# An antibody Fv against S-adenosylmethionine decarboxylase, substitution by substitution

## The starting design and how it sits

The target is the bacterial S-adenosylmethionine decarboxylase proenzyme, possibly one domain of it, from an enzyme family that supplies polyamine synthesis. The binder is an antibody Fv, with heavy-chain residues marked H: and light-chain residues L:, each chain numbered sequentially. Structures and verdicts alike are computed, not measured, so whether any of these antibodies really binds is unknown.

Target sequence: MSHALSKHLLVDLYGCPADLLNDVTGLETVMIEAAQRAGATVINSMFHHFSPFGVSGVVVIQESHLTIHTWPEQGFAAVDLFTCGTQTKPRRALIHLKRALQSTRVEVRQFRRGQGDASPAKTGSSRNFGG

Starting design: VH: EVQLQQSGAELVKPGASVKLSCTASGFSIAKSYMHWVKQRPEQGLEWIGRIQPGYGKTKYDPKFQGKATITADTSSNTAYLQLSSLTSEDTAVYYCARMALKNYWGQGTTLTVSS VL: DIVLTQSQKFMSTSVGDRVSVTCKASQNVYIRLAWYQQKPGQSPKALIYSADLRFSGVPDRFTGSGSGTDFTLTISNVQSEDLAEYFCQQVNSRVRTFGGGTKLEIK

Backbone model:
């Protein structure tokens, strides 16, 4: 179906307070909330704190995943929002993350992955997505 | 359950020093920034500073430079506030707090500086 | 230092009313503003962060709004347990500052 088209947002959050970016349990909560605001169904999550600074984590959703890695002393968070189909609204996740982490500057690059075959429309290849 | 348990009330003389403590349970202070706040009835709440105990890095309000020293001991999960050259202006309630996406405060420690 | 001004030191209201507590920052703090409640004899409790996001367990009758320099905490359907002092706090600068507080009395 058309959900073979996917969106991958690479989100760079600058100017975030260090207290927020070093809070592993709080970040897990906020990332799950972000997935829910995007309309995604959360399956599982795993978050790890790198002492003394930094958190890395993943939220697995039924449609794909969201990831984060933080540099608290730099006020920086790198976020991947990877979603499939037209039912999810990944920019709603971005809006929530920007507000919750109090970022002053956000840079976003969007990519589409698993696009259709560039050869004849009826032909599949290794670049054609399968299920 | 998260708790910040602060040391008991202190009565001290002007010119002395005092060291207040704040022991956390339910989370590791090594993974947090720990804050100290002063409260006087007429002056409201004043942020003193913070420490990241896992690294030892501190930051202070300039008004408290030379007055306050924030330290921590990760093995006892305890943050400390030392106040030196005490005057009557240091009479206050002092709070420790974790001010992140999860926000917790201790019960406060009353310090009275009196001759 | 960023100065936070809460122009009303005291407010009086009744159960069921809607009341608004204001906070004005001396310079742009974006959305980096929090609201705290302090009931008599207790330590402060965080209500709102990022100007309008509630901390867990905070009733939805507490709402935050504003950005930049002008912020409001609104308490709808005021309850008797809302008797407290309310403080704004900015976290935009390296030094955190609080507003002077607003004492809410309930008749």
């Amino acid at each position: 179906m058309s959900h073979a088209l996917s969106k991958h947002l690479l989100v760079d959050l600058y100017g975030c307070p260090a207290d927020l970016l070093n809070d592993v349990t709080g970040l897990e909560t906020v990332m799950i909330e972000a997935a829910q605001r995007a309309g995604a169904t959360v399956i599982n999550s795993m978050f790890h704190h790198f002492s003394p600074f930094g958190v890395s984590g993943v939220v697995v959703i039924q449609e794909s995943h969201l990831t984060i890695h933080t540099w608290p002393e730099q006020g920086f968070a790198a976020v991947d929002l990877f979603t499939c189909g037209t039912q999810t609204k990944p920019r709603r996740a971005l809006i929530h993350l920007k507000r919750a982490l109090q970022s002053t500057r956000v840079e976003v690059r969007q990519f589409r992955r698993g696009q259709g075959d560039a050869s004849p429309a009826k032909t599949g290849s290794s670049r054609n997505f399968g299920g | 359950e998260v708790q910040l348990q602060q040391s008991g009330a202190e009565l001290v003389k002007p010119g002395a020093s005092v060291k207040l403590s704040c022991t956390a349970s339910g989370f590791s202070i090594a993974k947090s920034y720990m804050h100290w706040v002063k409260q006087r009835p007429e002056q409201g709440l004043e942020w003193i500073g913070r420490i990241q105990p896992g690294y030892g890095k501190t930051k202070y309000d300039p008004k408290f430079q030379g007055k306050a020293t924030i330290t921590a001991d990760t093995s006892s999960n305890t943050a400390y506030l030392q106040l030196s050259s005490l005057t009557s202006e240091d009479t206050a309630v002092y709070y420790c707090a974790r001010m992140a996406l999860k926000n917790y405060w201790g019960q406060g420690t009353t310090l009275t500086v009196s001759s | 230092d960023i100065v936070l001004t809460q122009s009303q030191k005291f407010m009086s209201t009744s159960v069921g009313d809607r009341v608004s507590v204001t906070c004005k920052a001396s310079q742009n703090v974006y959305i980096r503003l929090a609201w705290y409640q302090q009931k008599p004899g207790q330590s402060p409790k965080a209500l709102i962060y990022s100007a309008d996001l509630r901390f867990s367990g905070v009733p939805d009758r507490f709402t935050g709004s504003g950005s930049g320099t002008d912020f409001t905490l609104t308490i709808s359907n005021v309850q008797s347990e809302d008797l407290a002092e309310y403080f704004c706090q900015q976290v935009n600068s390296r030094v955190r500052t609080f507003g002077g507080g607003t004492k809410l009395e309930i008749k």

In the starting model, the heavy chain covers target helix residues around D19 and L27. H:Y33 lies against target A18, D19, N22 and F53 and hydrogen-bonds to target E73. H:R50 forms a salt bridge with target D19, and H:L101 fills a greasy pocket of target L20, L27 and V30, beside G26. The light chain gathers around target R99: L:D52 forms a salt bridge with it, L:S50 hydrogen-bonds to it, and L:L53 and L:I31 lie against it. L:R96 forms a salt bridge with target D19. This design is the first reference.

## H: R to V at position 98

Q: In CDR-H3, a long, positively charged side chain becomes a short, greasy one. What happens to predicted binding?

A: Predicted binding is about unchanged, and the reference stays. H:R98 forms a salt bridge with target D23; V98 makes no lasting contact with the target. The model seems to tolerate losing this charge pair, perhaps because neighboring CDR-H3 residues still hold the same area.

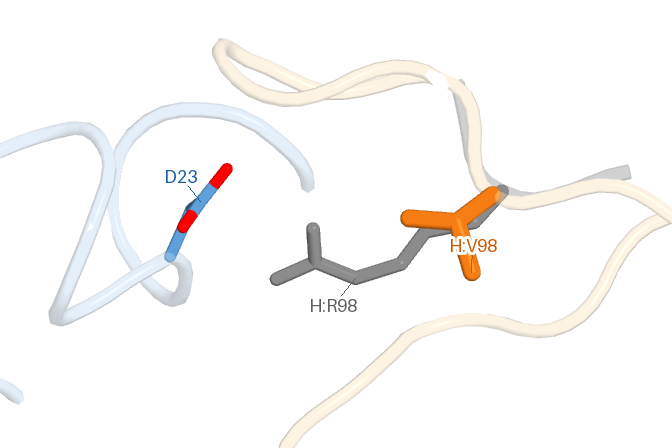
Close-up of H: R to V at position 98, with the old side chain gray, the new one orange and target D23 blue. Here and below, any dashes link polar atoms that lie close in one sampled model; only those that persist from model to model count as bonds in the text.

## L: L to F at position 53

Q: In CDR-L2, leucine gives way to a larger, aromatic phenylalanine. Does the extra bulk help?

A: Predicted binding is reduced, so the reference is kept. Both side chains lie against target H96, R99 and A100, and the only listed loss is elsewhere, where H:K102 no longer rests on target G26. The contacts barely explain the drop; the bulkier ring may simply fit less well.

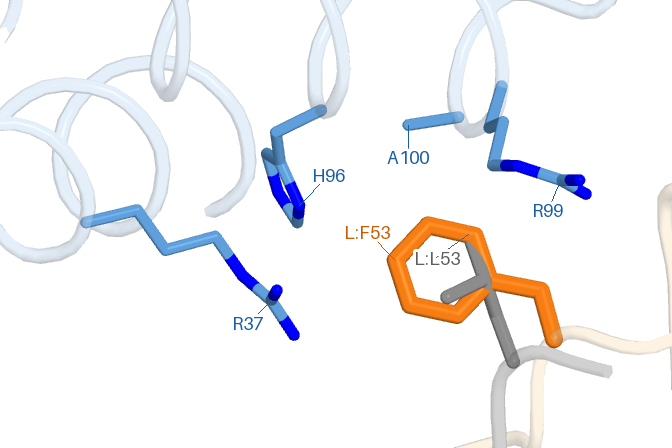
Close-up of L: L to F at position 53, with target R37, H96, R99 and A100.

## L: I to V at position 31 and S to D at position 50

Q: One substitution trims a greasy side chain in CDR-L1; the other puts a negative charge in CDR-L2. How does the double mutant fare?

A: Predicted binding is greatly reduced, and the reference stands. In it, L:I31 rests on target R99, while L:S50 hydrogen-bonds to R99 through both backbone and side chain and also to target Q102. The mutant has no dependable modelled placement, so its contacts can't be read, and the two substitutions can't be separated.

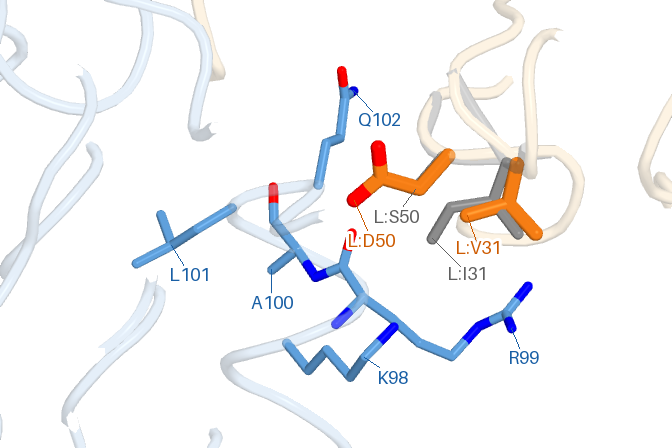
Close-up of L: I to V at position 31 and S to D at position 50, laid onto the earlier design's pose, with target K98, R99, A100, L101 and Q102.

## H: L to W at position 101 and L: R to H at position 32

Q: A CDR-H3 leucine becomes a large tryptophan, and a CDR-L1 arginine becomes a shorter histidine. Is the pair an advantage?

A: Predicted binding is reduced; the reference remains. W101 still touches target L20, G26, L27 and V30, and adds D23 and L101, but the leucine's backbone hydrogen bond to D23 is gone. H32 keeps a hydrogen bond to the backbone of target Q102 but loses the one to G15. H:R50 also drops its salt bridge with target D19. Tryptophan's size may disturb the surroundings, though the pair leaves the blame shared.

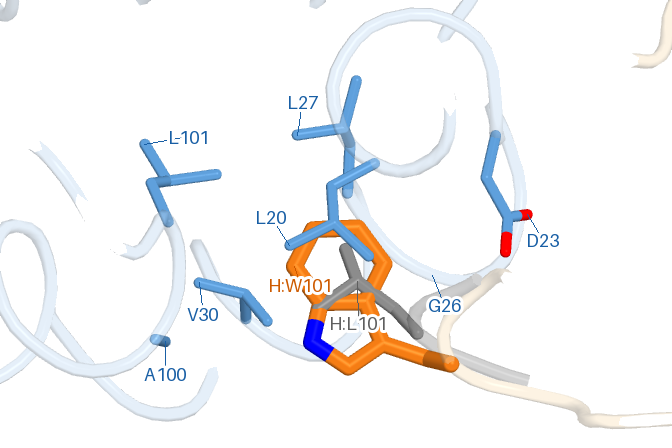
Close-up of H: L to W at position 101, with target L20, D23, G26, L27, V30, A100 and L101.

## H: Y to F at position 33

Q: This CDR-H1 substitution removes only a hydroxyl group and keeps the ring. Does the hydroxyl matter?

A: Predicted binding is about unchanged, and the reference is not replaced. Y33 touches target A18, D19, N22 and F53 and hydrogen-bonds to E73; F33 rests on D19 alone. Nearby, the polar contacts of H:H35 and H:R50 with target D19, and of H:Q52 with target P52, also vanish. The retained aromatic ring may be what keeps the prediction level.

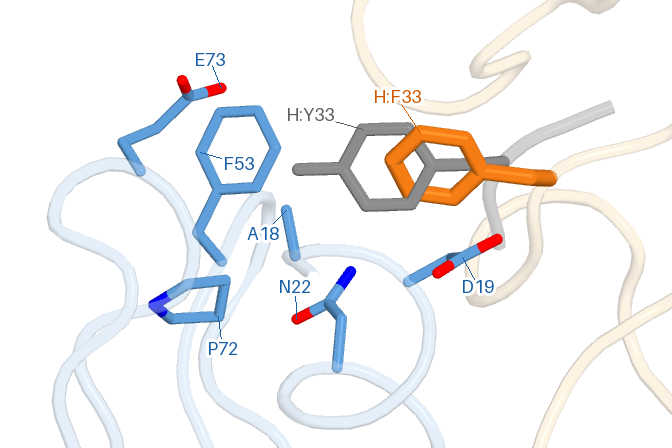
Close-up of H: Y to F at position 33, with target A18, D19, N22, F53, P72 and E73.

## H: K to R at position 31

Q: Here one positive side chain in CDR-H1 replaces another. Does it matter which?

A: It makes little difference: predicted binding is about unchanged and the reference carries on. Both residues lie against target H49. R31 gains a backbone hydrogen bond to target N22, while H:Y33 loses its bond to E73 and H:Q52 its bond to the backbone of P52. A like-for-like charge probably changes little here.

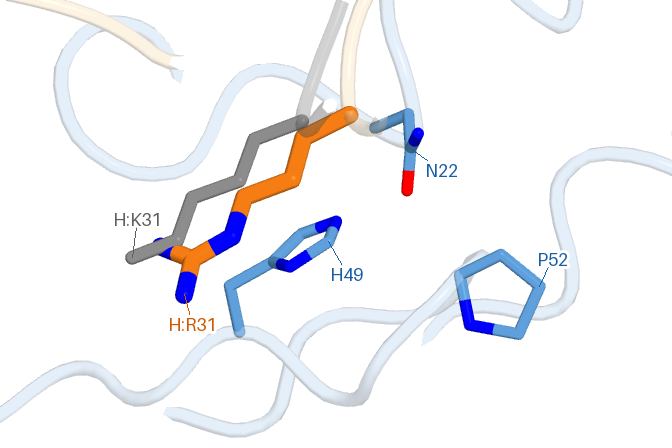
Close-up of H: K to R at position 31, with target N22, H49 and P52.

## L: I to G at position 31

Q: Glycine strips away the whole side chain at this CDR-L1 position. What is the cost?

A: Predicted binding is about unchanged, so the reference stays put. The isoleucine's contact with target R99 disappears and nothing replaces it. That greasy contact is apparently dispensable, perhaps because other light-chain residues still hold R99.

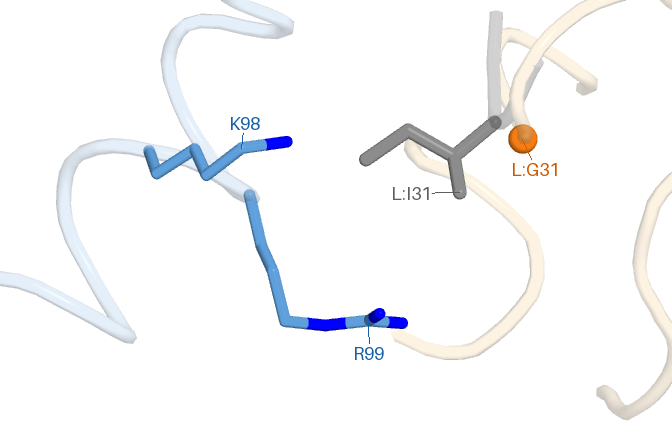
Close-up of L: I to G at position 31, with target K98 and R99.

## H: Y to R at position 55 and L: R to A at position 32

Q: CDR-H2 swaps an aromatic ring for a positive charge, while CDR-L1 loses an arginine down to a methyl group. What follows?

A: Predicted binding is greatly reduced, and the reference is retained. Before the change, H:Y55 rests on target P52 and F53, and L:R32 hydrogen-bonds to the backbone of target G15 and Q102 while lying against P17. The mutant has no trustworthy modelled pose. Losing an aromatic surface and a long polar arm could both hurt, but this mutant can't say which matters more.

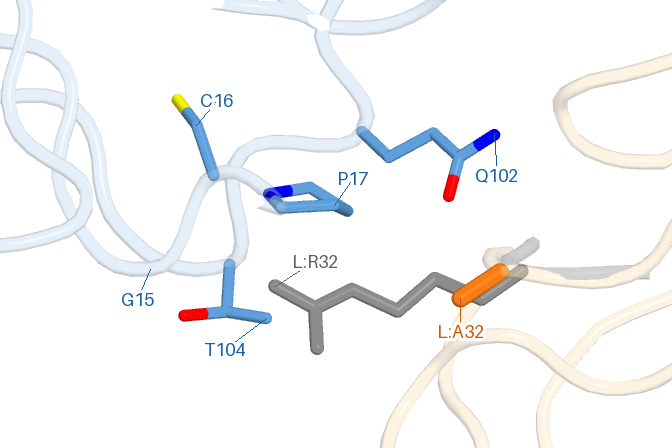
Close-up of L: R to A at position 32, with target G15, C16, P17, Q102 and T104.

## H: Y to G at position 33

Q: Back in CDR-H1, glycine now removes the ring as well as the hydroxyl. Can the interface cope?

A: Predicted binding is greatly reduced; the reference holds. Y33's contacts with target A18, D19, N22, F53 and E73 have no reliable counterpart, because the model finds no settled pose. Set beside the phenylalanine mutant, this suggests that the ring matters more than the hydroxyl.

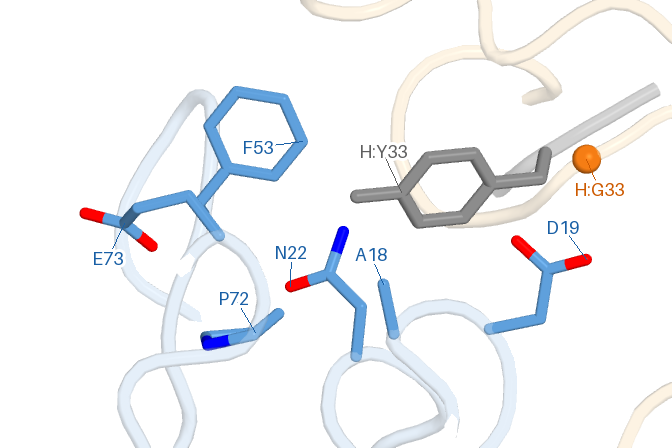
Close-up of H: Y to G at position 33, with target A18, D19, N22, F53, P72 and E73.

## H: Y to N at position 33

Q: Asparagine is polar and can hydrogen-bond, but it is small and has no ring. Is polarity enough at this position?

A: Again predicted binding is greatly reduced, leaving the reference in place. The model offers no dependable placement to compare with tyrosine's broad contact. Polarity alone does not seem to stand in for an aromatic surface.

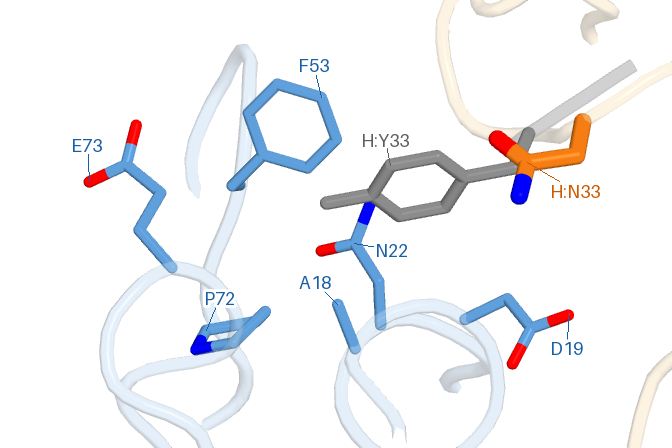
Close-up of H: Y to N at position 33, with target A18, D19, N22, F53, P72 and E73.

## H: G to D at position 54 and L: S to R at position 50

Q: A negative charge enters CDR-H2 and a long positive side chain enters CDR-L2. How is the combination judged?

A: Predicted binding is greatly reduced, and the reference does not change. H:G54 only grazes target P52, whereas L:S50 hydrogen-bonds to target R99 and Q102. No firm pose emerges for the mutant. Arginine brings bulk and a positive charge close to target R99, a plausible problem, but H:D54 may contribute too.

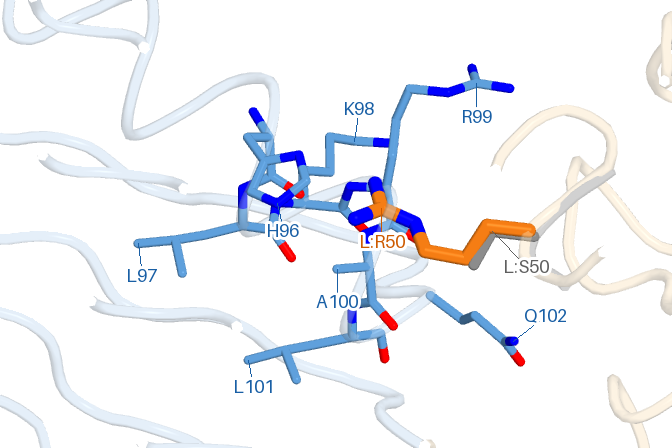
Close-up of L: S to R at position 50, laid onto the earlier design's pose, with target H96, L97, K98, R99, A100, L101 and Q102.

## H: A to P at position 30

Q: At the edge of CDR-H1, a small alanine becomes a rigid proline. Does the prediction shift?

A: Predicted binding is about unchanged; the reference is kept. Alanine lightly brushes target P52, and proline lightly brushes H49, S51 and P52. Neither makes a substantial contact, which fits the flat result.

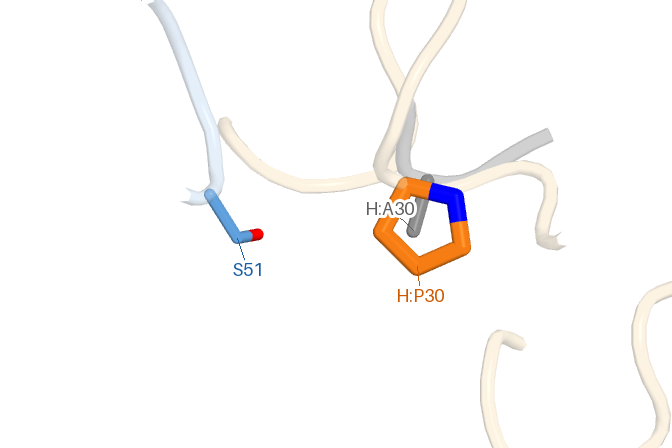
Close-up of H: A to P at position 30, with target S51.

## H: A to R at position 30 and K to D at position 31

Q: Two CDR-H1 neighbors change together: one gains a positive charge, the other goes from positive to negative. What is the result?

A: Predicted binding is improved, and this mutant becomes the new reference. R30 hydrogen-bonds to target S51. D31 also bonds to S51, makes a backbone hydrogen bond to N22 and still touches H49. Meanwhile H:Y33 loses its bond to target E73, and H:H35 and H:R50 lose their polar contacts with D19. The new polar contacts with S51 may outweigh those losses, but the two substitutions share the credit.

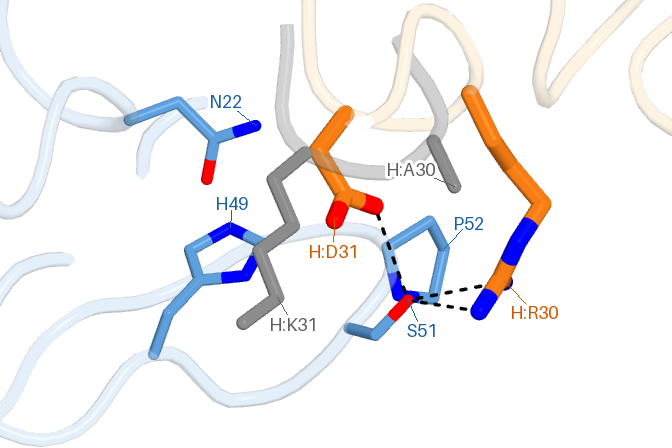
Close-up of H: A to R at position 30 and K to D at position 31, with target N22, H49, S51 and P52.

## L: Y to H at position 49 and S to A at position 50

Q: Against the new reference, a framework tyrosine becomes histidine and the CDR-L2 serine loses its hydroxyl. Does the light chain keep its hold?

A: Predicted binding is reduced, so the reference is not replaced. Y49 rests on target A100, while H49 merely skims A100 and Q102. S50's hydrogen bonds to target R99 and Q102 give way to simple contact with Q102. Alanine can't replace the serine side chain's polar bonds, a likely part of the loss, though the histidine may share in it.

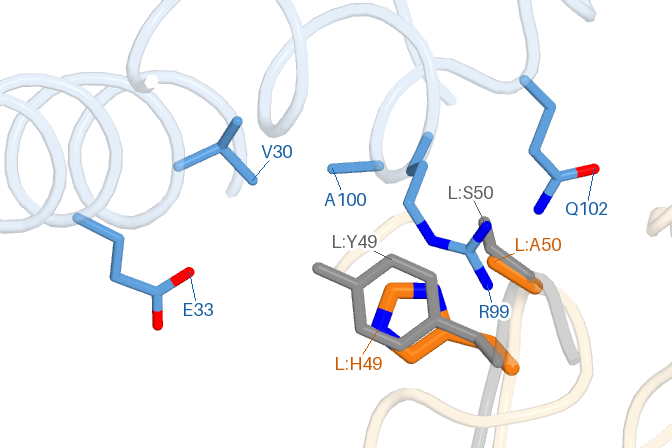
Close-up of L: Y to H at position 49 and S to A at position 50, with target V30, E33, R99, A100 and Q102.

## H: L to Q at position 101

Q: Glutamine is similar in size to leucine, but polar. Is it accepted in CDR-H3?

A: Predicted binding is greatly reduced, and the reference stays. L101 touches target L20, D23, G26, L27, V30 and L101; Q101 keeps only G26 and V30, plus the backbone hydrogen bond to D23. H:K102 also loses its bonds to target D23 and T29. A polar side chain probably suits this greasy pocket poorly.

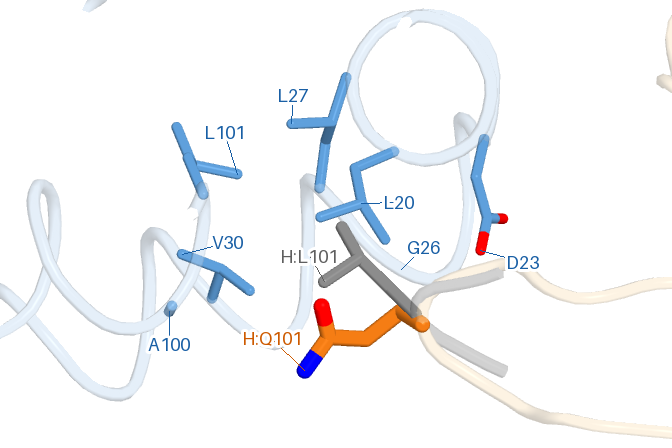
Close-up of H: L to Q at position 101, with target L20, D23, G26, L27, V30, A100 and L101.

## L: R to E at position 94

Q: This CDR-L3 substitution reverses a charge, from positive to negative. Does the prediction respond?

A: Predicted binding is improved, and the mutant becomes the reference. Neither arginine nor glutamate holds a lasting contact with the target, so the contacts don't explain the gain.

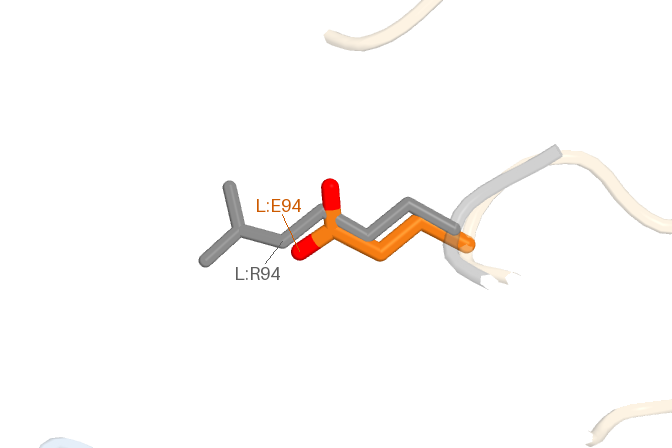
Close-up of L: R to E at position 94, where no target residue is close enough to be drawn.

## L: V to S at position 91

Q: Also in CDR-L3, a greasy valine becomes a small, polar serine. Which does the model prefer?

A: Predicted binding is improved, and this mutant takes over as the reference. Both residues only skim target Q102. Serine's polarity may suit that polar neighbor better, but such faint contact is thin evidence.

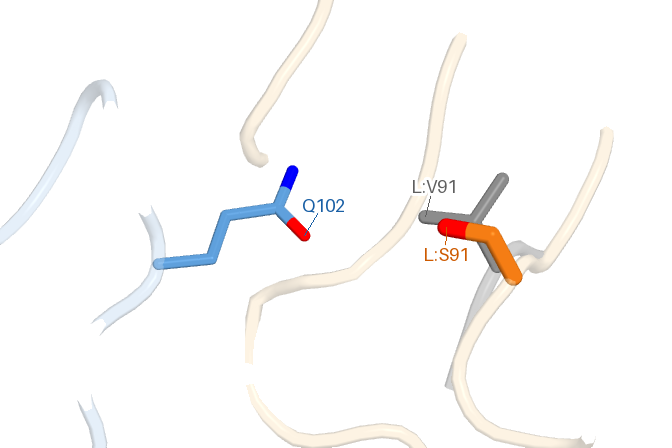
Close-up of L: V to S at position 91, with target Q102.

## The overall best design

The last mutant is the overall best, with predicted binding greatly improved over the starting design. It carries R30 and D31 in the heavy chain, and S91 and E94 in the light chain.

Final design: VH: EVQLQQSGAELVKPGASVKLSCTASGFSIRDSYMHWVKQRPEQGLEWIGRIQPGYGKTKYDPKFQGKATITADTSSNTAYLQLSSLTSEDTAVYYCARMALKNYWGQGTTLTVSS VL: DIVLTQSQKFMSTSVGDRVSVTCKASQNVYIRLAWYQQKPGQSPKALIYSADLRFSGVPDRFTGSGSGTDFTLTISNVQSEDLAEYFCQQSNSEVRTFGGGTKLEIK

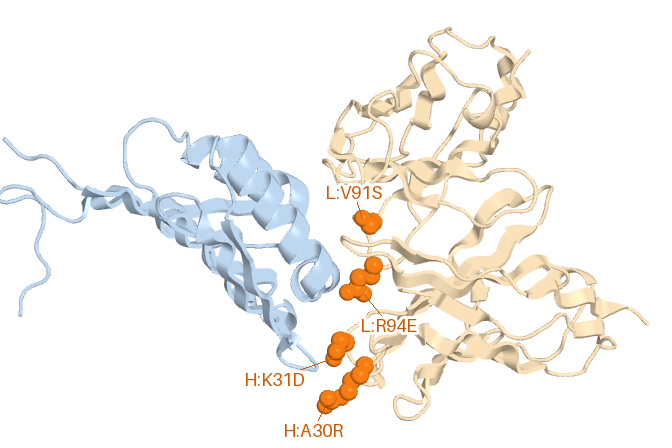
The whole final complex, with the target pale blue, the binder pale orange and the side chains that differ from the start as orange spheres.

## What this target wants from a binder

The predictions favor an aromatic ring at H:33, against target D19: phenylalanine holds level with tyrosine, while glycine and asparagine fail badly. They favor leucine at H:101, among target L20, L27 and V30. Polar glutamine is strongly disfavored there, and tryptophan does worse in a mutant that also changes L:32.

Around target R99, a small serine at L:50 looks best. Aspartate, arginine and alanine all accompany losses, though always with a second substitution. Leucine is preferred to phenylalanine at L:53. Arginine at L:32 and tyrosine at H:55 appear worth keeping, with the same doubt about paired changes. L:D52 and L:R96 keep their salt bridges with target R99 and D19 in the final model, but neither is tested.

Near target S51, arginine at H:30 with aspartate at H:31 is favored as a pair. Glutamate at L:94 and serine at L:91 also help, for reasons the contacts leave largely open. H:R98 and L:I31 tolerate loss of their contacts, so they offer room for change. Above all, the predictions advise against removing the ring at H:33 or placing a polar side chain at H:101.